# Mutating a nanobody against a Guyparkeria BolA/IbaG protein

The target was a BolA/IbaG family iron-sulfur metabolism protein from Guyparkeria.

Target sequence: MARQARVISDSRRPSSNPHDPEDLPQMTDNEIIELIQAELPDARVRPDGEGCNFRIAVTSSAFVGKSLLQQHQILNRILKPSLDSGELHAVTYDTRTPDS

Starting nanobody, numbered sequentially rather than by an antibody scheme: DVQLVESGGGLVQAGGSLRLSCAASGFSVSNSILYWGRQAPGKGREWVSGIGLLLGITAYASSVKGRFTISRDNAKNTLYLQMNNLKPEDTALYYCVKRVLIRGGPGSRLRAVDYWGQGTQVTVSS

Structure prediction before any mutation:
Amino acid sequence: MARQARVISDSRRPSSNPHDPEDLPQMTDNEIIELIQAELPDARVRPDGEGCNFRIAVTSSAFVGKSLLQQHQILNRILKPSLDSGELHAVTYDTRTPDS
Amino acid sequence: DVQLVESGGGLVQAGGSLRLSCAASGFSVSNSILYWGRQAPGKGREWVSGIGLLLGITAYASSVKGRFTISRDNAKNTLYLQMNNLKPEDTALYYCVKRVLIRGGPGSRLRAVDYWGQGTQVTVSS
């Protein structure tokens, strides 16, 4: 079988200061976008925040026909590992369906 | 051991149709980030179509929307790309890709690792 090609990507940046016991891993905008688009490949995602606190605007066809609560539950499910780890702490969602 | 094997390419006249298959082994297509990419001669790689991890939401590049349909068959562990109304500009090597999002130890950033198939050639004559 032909060898599978692997793209090596290094988005890792050391963010911790060993002298700061409260320096937790922080999410970047790109990491939030990648996680959401993994489930919602049509999504337009605009994170706004710093540290572990974000407001995230998401437009996706997955929200059509769903209540606001259901829409937010989809995003919470997607981001659950990051919420459980504490990399995201306070998240507010602005969910919308596509314009057309 | 992740493997992706594309098939179904070939020579076809403009306006014709092909169905590409990507047989997967070493993982389940039903629980994976998967997409089709293509590379035309002398050009960079282009994302073509993707399907969501659990919810199965599909998305398409504007150049193929309305003509191409991505799907997966969990029983056969296979990803498909149905290509209709083919045009000469669709001529390319088509490959399926599994994207894995990896988080290292504490303080490490999320990174993407892509597993690519060998590709299957699609040639559309005018």

Every structure and binding outcome below came from a computed prediction, and none was measured.

## Side chains in CDR2 and CDR3

L53K/R103K was predicted to be neutral relative to the starting design, which remained the baseline. In CDR2, K53 kept the backbone hydrogen bonds to target A38 and E39 but lost the leucine's packing against E39. In CDR3, K103 preserved the salt bridge to target E87, as might be expected when one positive side chain replaces another.

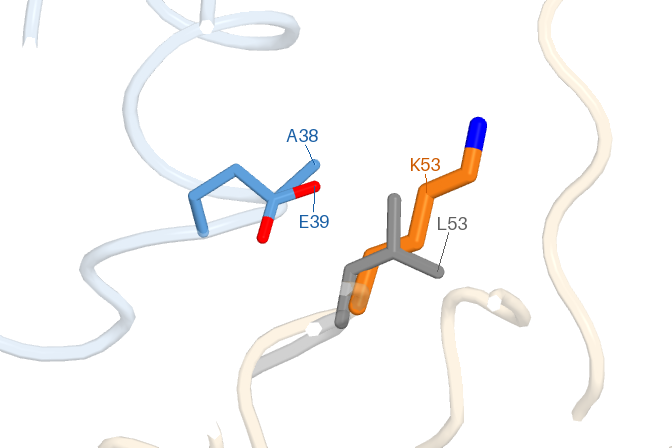
L53K beside target A38 and E39, with the old side chain gray, the new one orange and target residues blue. Dashes in these pictures mark polar contacts in a single prediction; a bond that most other predictions lack is treated as absent in the text.

R109N, in CDR3, also made no appreciable difference to the prediction and was not kept. The arginine had rested against target R12 and R13, whereas the asparagine, in a shifted pose, only grazed T28 and N30. Contact among like-charged arginines had probably been worth little.

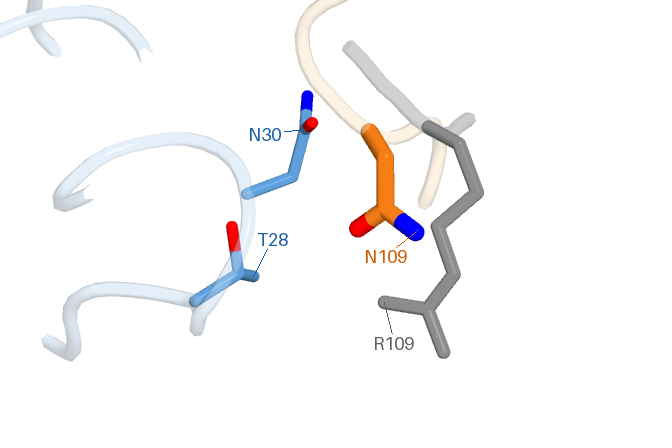
R109N with target T28 and N30, the old binder overlaid on the new pose.

## CDR2 and the target loop around P41

A59K was predicted to be strongly deleterious. Binder A59 had sat against target P41 and D42, and the lysine mutant could not be placed reliably. Although a lysine might pair with the acidic D42, the result suggested that there was too little room for a long side chain.

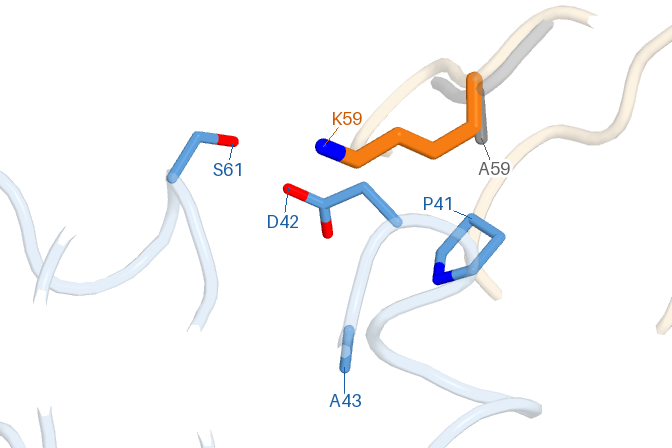
A59K superimposed on the earlier pose, with target P41, D42, A43 and S61.

G52L came out far behind in the prediction. The glycine had lightly touched target A38, E39 and P41, where the helix runs into a loop, and leucine left no trustworthy binding arrangement. Having no side chain probably let CDR2 approach this corner closely.

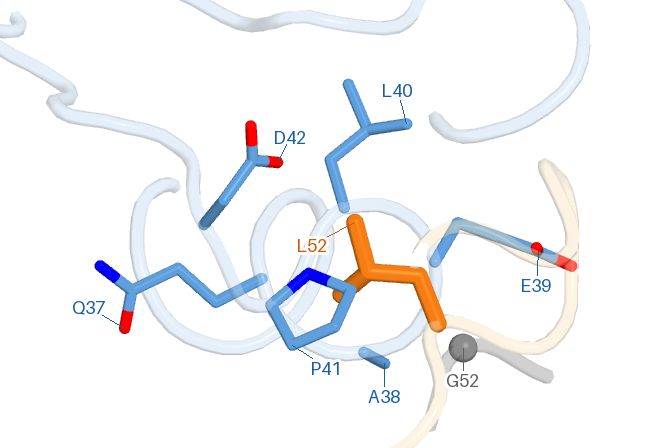
G52L superimposed on the earlier pose, with target residues Q37 through D42.

The I57A mutant was predicted to bind more weakly. Binder I57 had packed against target L40 and A62, while the alanine version had no dependable placement. Trimming the side chain likely removed useful hydrophobic contact, and the starting design stayed as the baseline.

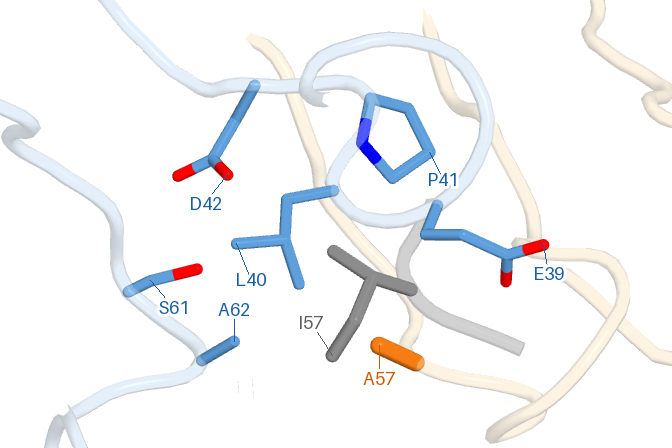
I57A among target residues including L40, P41, S61 and A62.

## The loops facing the target's acidic helix

S108D, in CDR3, was predicted to be neutral and was set aside. The pose moved, but neither serine nor aspartate held a consistent contact with the target, so the added charge had no evident partner.

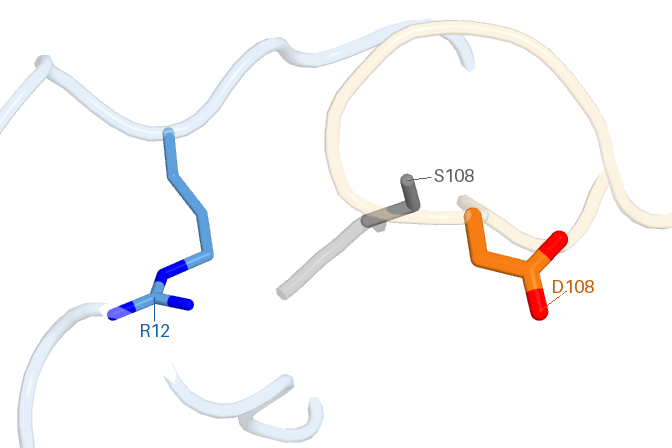
S108D shown with target R12.

G107F/A112S came out ahead in the prediction and became the baseline. Binder G107 had brushed target S15 and P25, whereas F107 found no lasting contact. A112 had lacked a steady partner, but the new serine hydroxyl hydrogen-bonded to E34 on the target helix, and the pose shifted. That bond was a plausible source of the gain, although the two CDR3 mutations were not tested separately.

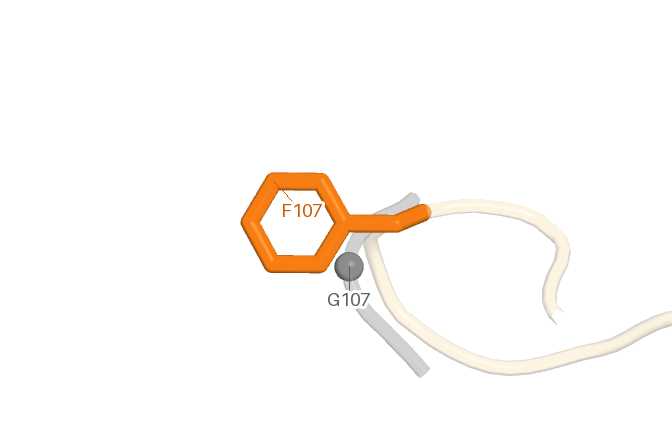
G107F with the old binder overlaid on the new pose and no target residue near enough to draw.

L54I/S112A was predicted to be deleterious against this new baseline. In CDR2, I54 retained the backbone hydrogen bond to target E39, but alanine at 112 reduced the hydrogen bond with E34 to a faint touch. Salt bridges from binder R99 to target E34 and binder R103 to target E87 returned without rescuing the mutant. This fitted a useful role for the serine, though branching at 54 may also have carried a cost.

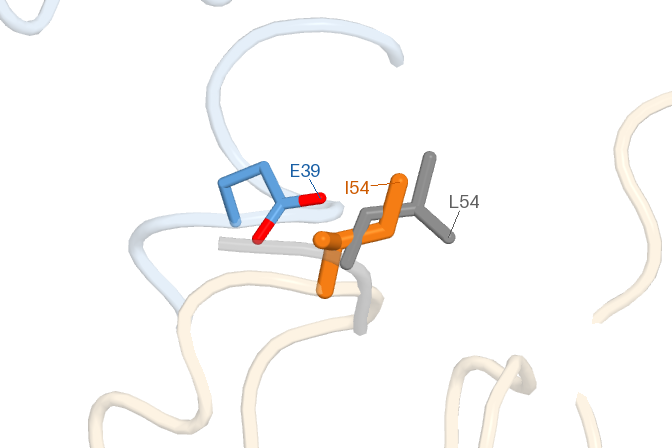
L54I next to target E39.

Weaker binding was predicted for L55Y/R109N. Binder L55 had packed against target E39 and bonded to it through the backbone; Y55 instead lay against target I74 and hydrogen-bonded to R77. In this baseline, binder R109 had a salt bridge to target E31 and a hydrogen bond to the Q26 backbone, whereas N109 scarcely reached E31.

As the pose shifted, binder L54 and I57 gained packing, but framework W47 left target P41 and D42, and binder L53 lost its backbone bond to target A38. R109N had been neutral earlier, but the arginine now had an acidic partner to lose, so either mutation could have contributed.

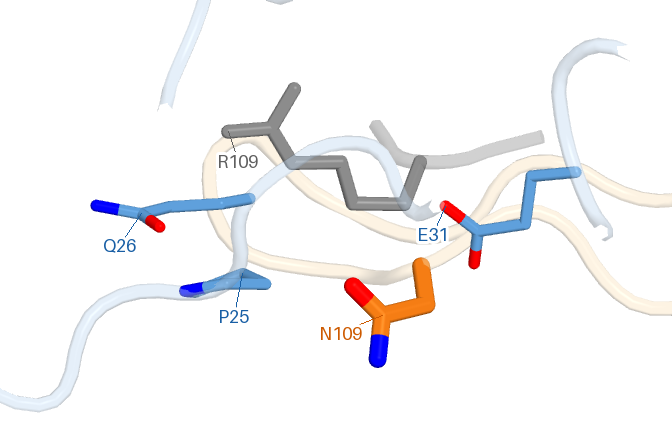
R109N with target P25, Q26 and E31, the old binder overlaid on the new pose.

L53Y/L55K fell far behind the baseline in the prediction. The two CDR2 leucines had supplied backbone hydrogen bonds and packing at target A38 and E39, and their replacement gave no credible complex. A bulky ring at 53 or a charge at 55 may have disturbed the fit at the helix end.

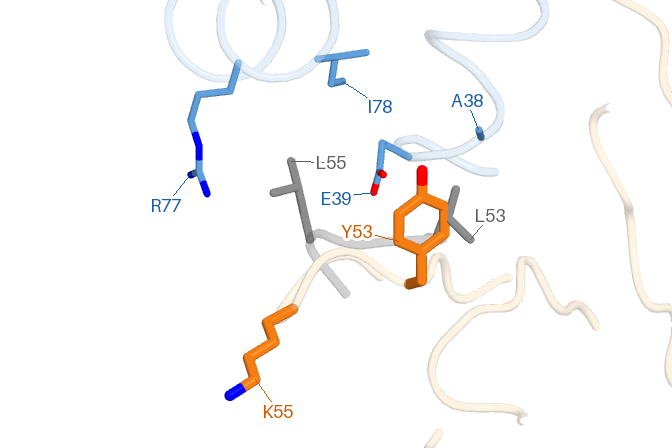
L53Y/L55K superimposed on the earlier pose, with target A38, E39, R77 and I78.

## The target surface from E31 to D42

For G50N, in CDR2, the predicted effect was strongly deleterious. The glycine had made only glancing contact with target P41, and the mutant's position on the target was uncertain. As at binder position 52, sparse contact may have marked a tight space with no room for a larger residue.

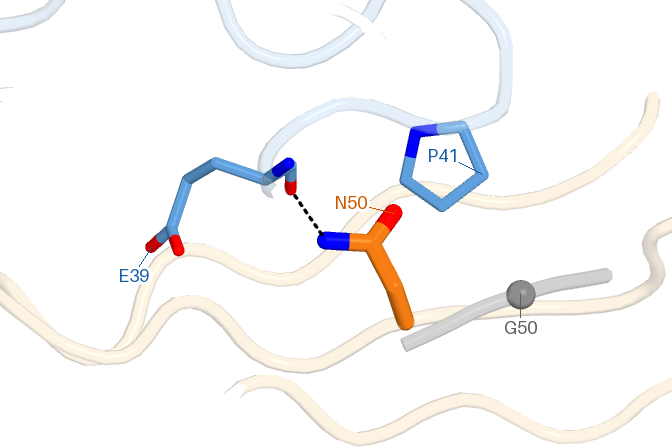
G50N near target E39 and P41.

A59S/L110Y was predicted to bind much more weakly and yielded no reliable pose. In CDR2, A59 had rested on target P41 and D42. In CDR3, L110 had lain across target E31, E34 and L35, with a backbone hydrogen bond to E31. Added polarity at the first site or added bulk at the second could have spoiled the fit.

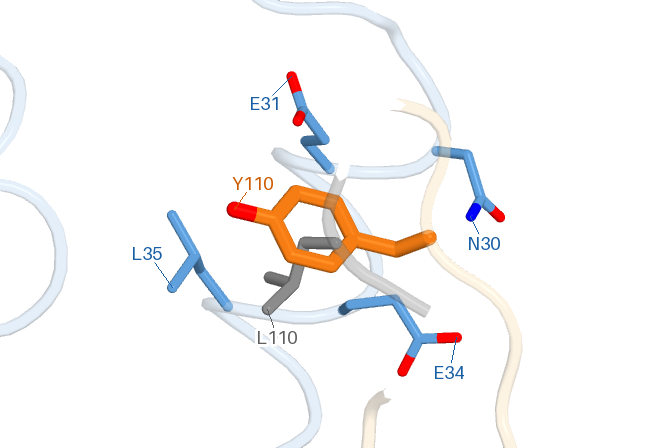
L110Y superimposed on the earlier pose, with target N30, E31, E34 and L35.

The CDR3 mutant L101Y/S112K came out behind in the prediction. Y101 kept the leucine's packing on target E34 and added contact with A38 and a hydrogen bond to the E34 backbone. K112 replaced the serine's hydrogen bond to E34 with a salt bridge. Binder I57 and R103 also gained contacts, but the shifted pose separated binder W47 from target P41 and D42 and broke the backbone bond between binder L53 and target A38. The larger side chains seemed to gain local contacts at the expense of the overall fit.

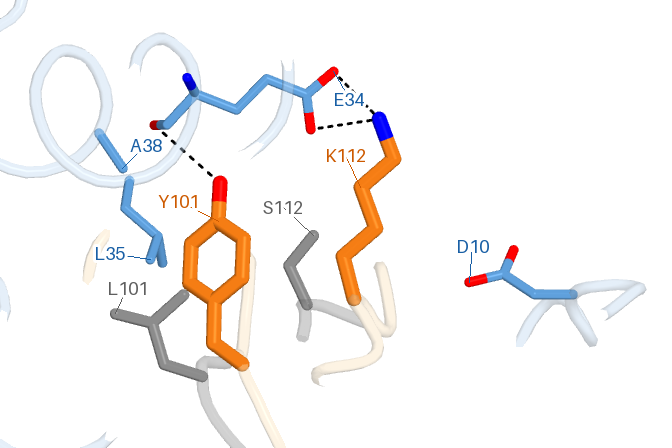
L101Y/S112K with target D10, E34, L35 and A38, the old binder overlaid on the new pose.

I102V/D114Y was predicted to be beneficial, and both mutations were carried forward. Neither CDR3 position had a stable target contact before or after. Elsewhere, binder R99 gained a salt bridge to target E34, along with a hydrogen bond and packing at Q37. The effect appeared indirect: removing a negative charge might have freed R99, or either mutation might have adjusted the loop.

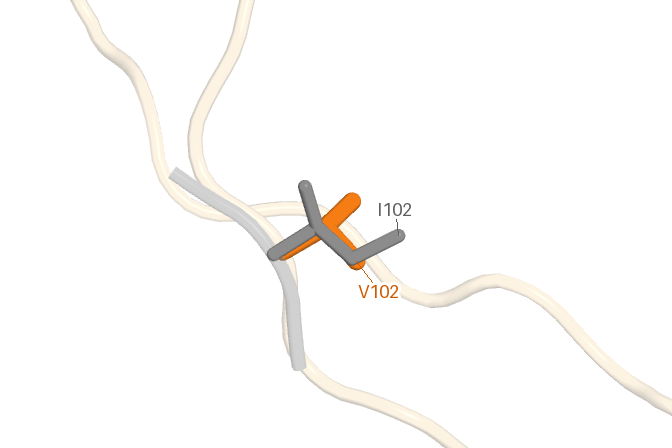
I102V, with no target residue close enough to be shown.

L53A was predicted to bind much more tightly and became the baseline. A53 kept the backbone-to-backbone hydrogen bond with target A38, while giving up the leucine's packing there and its backbone bond to E39. The contacts alone did not explain the gain. A small side chain may have let CDR2 settle with less strain, which would fit the lack of improvement in the mutants carrying lysine or tyrosine here.

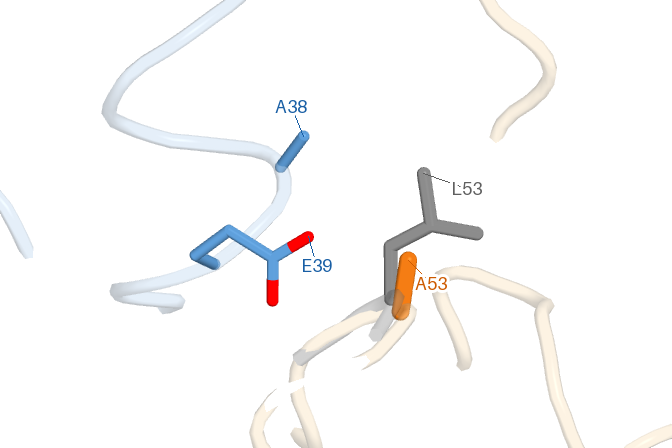
L53A beside target A38 and E39.

## The flanks of the helix site

G50V/L54T, in CDR2, was predicted to be strongly deleterious. V50 pressed against target P41, which glycine had only skimmed, and T54 added a hydrogen bond to target E39 while retaining the backbone one. However, the pose moved, and binder W47 and A59 both lost their packing on P41. Valine may have displaced these neighbours, in keeping with G50N, although a cost from L54T could not be excluded.

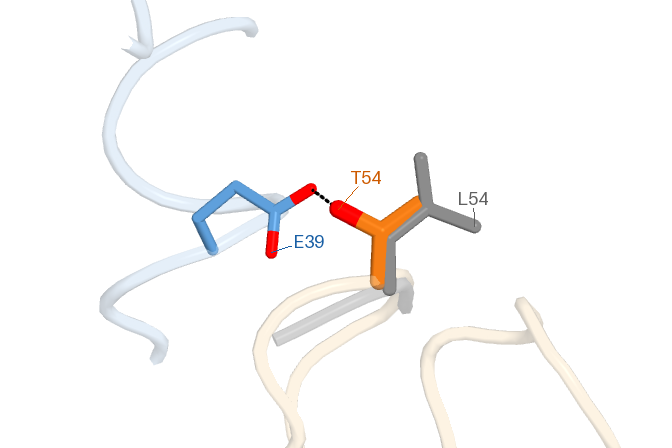
L54T with target E39, the old binder overlaid on the new pose.

The prediction put I57H far behind the baseline. Histidine kept the isoleucine's contact with target L40, added packing on S61 and A62, and hydrogen-bonded to S61 and the A62 backbone. Binder L55 gained contact with target I78, while binder L101 moved from target E34 to L35. These richer contacts did not account for the loss. Partly burying a polar ring may have been costly, and together with I57A the result suggested a need for a sizeable hydrophobic residue.

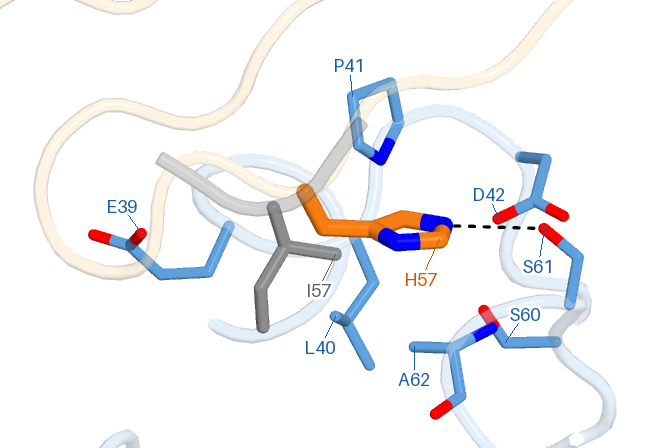
I57H among target residues including L40, S61 and A62.

L55F/R109S was predicted to bind more weakly. F55 preserved the leucine's contacts with target E39 and R77 and also reached I78. Serine at 109 lost the arginine's salt bridge to target E31, its hydrogen bond to the Q26 backbone and its packing on T28. In the shifted pose, binder L110 also lost its backbone bond to E31. The CDR3 losses offered the likelier explanation, though neither mutation was isolated.

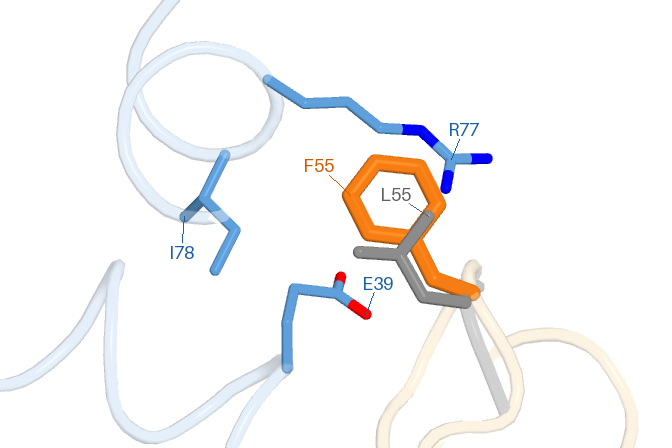
L55F with target E39, R77 and I78.

R109G/S112L came out far behind in the prediction. G109 gave up the arginine's hold on target Q26, T28 and E31 and merely brushed R12. L112 could not reproduce the serine's hydrogen bond and only grazed target I8 and E34. The pose changed, and binder L101 lost contact with target A38. Removing polar partners from both E31 and E34 probably loosened CDR3 from the helix.

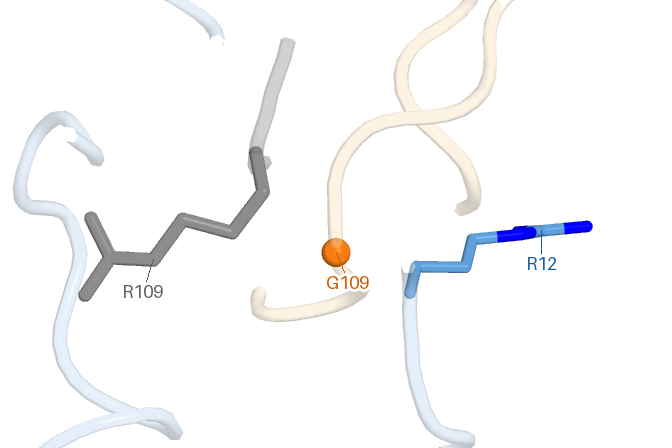
R109G with target R12, the old binder overlaid on the new pose.

## The interface as a whole

The best design carried L53A/I102V/G107F/A112S/D114Y. It was predicted to bind much more tightly than the starting nanobody, and its interface was modelled with confidence.

Final sequence: DVQLVESGGGLVQAGGSLRLSCAASGFSVSNSILYWGRQAPGKGREWVSGIGALLGITAYASSVKGRFTISRDNAKNTLYLQMNNLKPEDTALYYCVKRVLVRGGPFSRLRSVYYWGQGTQVTVSS

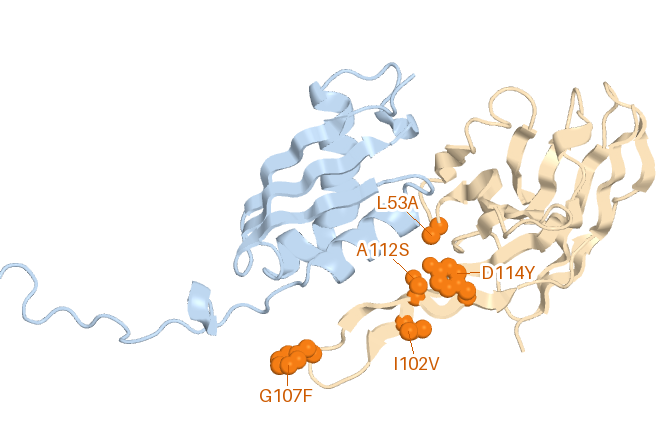
The whole final complex, with the target pale blue, the binder pale orange and side chains that differ from the start as orange spheres.

The predictions favored a binder that covered the target helix from E31 to E39 and the loop from L40 to D42. In CDR3, they favored polar partners for the helix glutamates: arginine at 109 for target E31, arginine at 99 for E34 and Q37, and a small hydroxyl side chain at 112 for E34. Leucines at binder 101 and 110 supplied packing along the helix, joined by CDR1 I33 at target A38. Much of the CDR3 evidence came from paired mutations, and V102, F107 and Y114 were retained without steady contacts or individually established benefits.

In CDR2, the predictions favored a close backbone approach, with positions 53 to 55 hydrogen-bonding to target A38 and E39. This went with glycine at binder 50 and 52, alanine at 53 and 59, and leucine at 54 and 55. Hydrophobic I57 suited target L40, while framework W47 shared target P41 and D42 with binder A59.

The predictions disfavored enlarging the small CDR2 residues, making binder 57 small or polar, and stripping away the partners of target E31 and E34. Extra local contacts were a poor guide to predicted binding, especially when they came with the loss of packing on target P41 or of the backbone bond to target A38.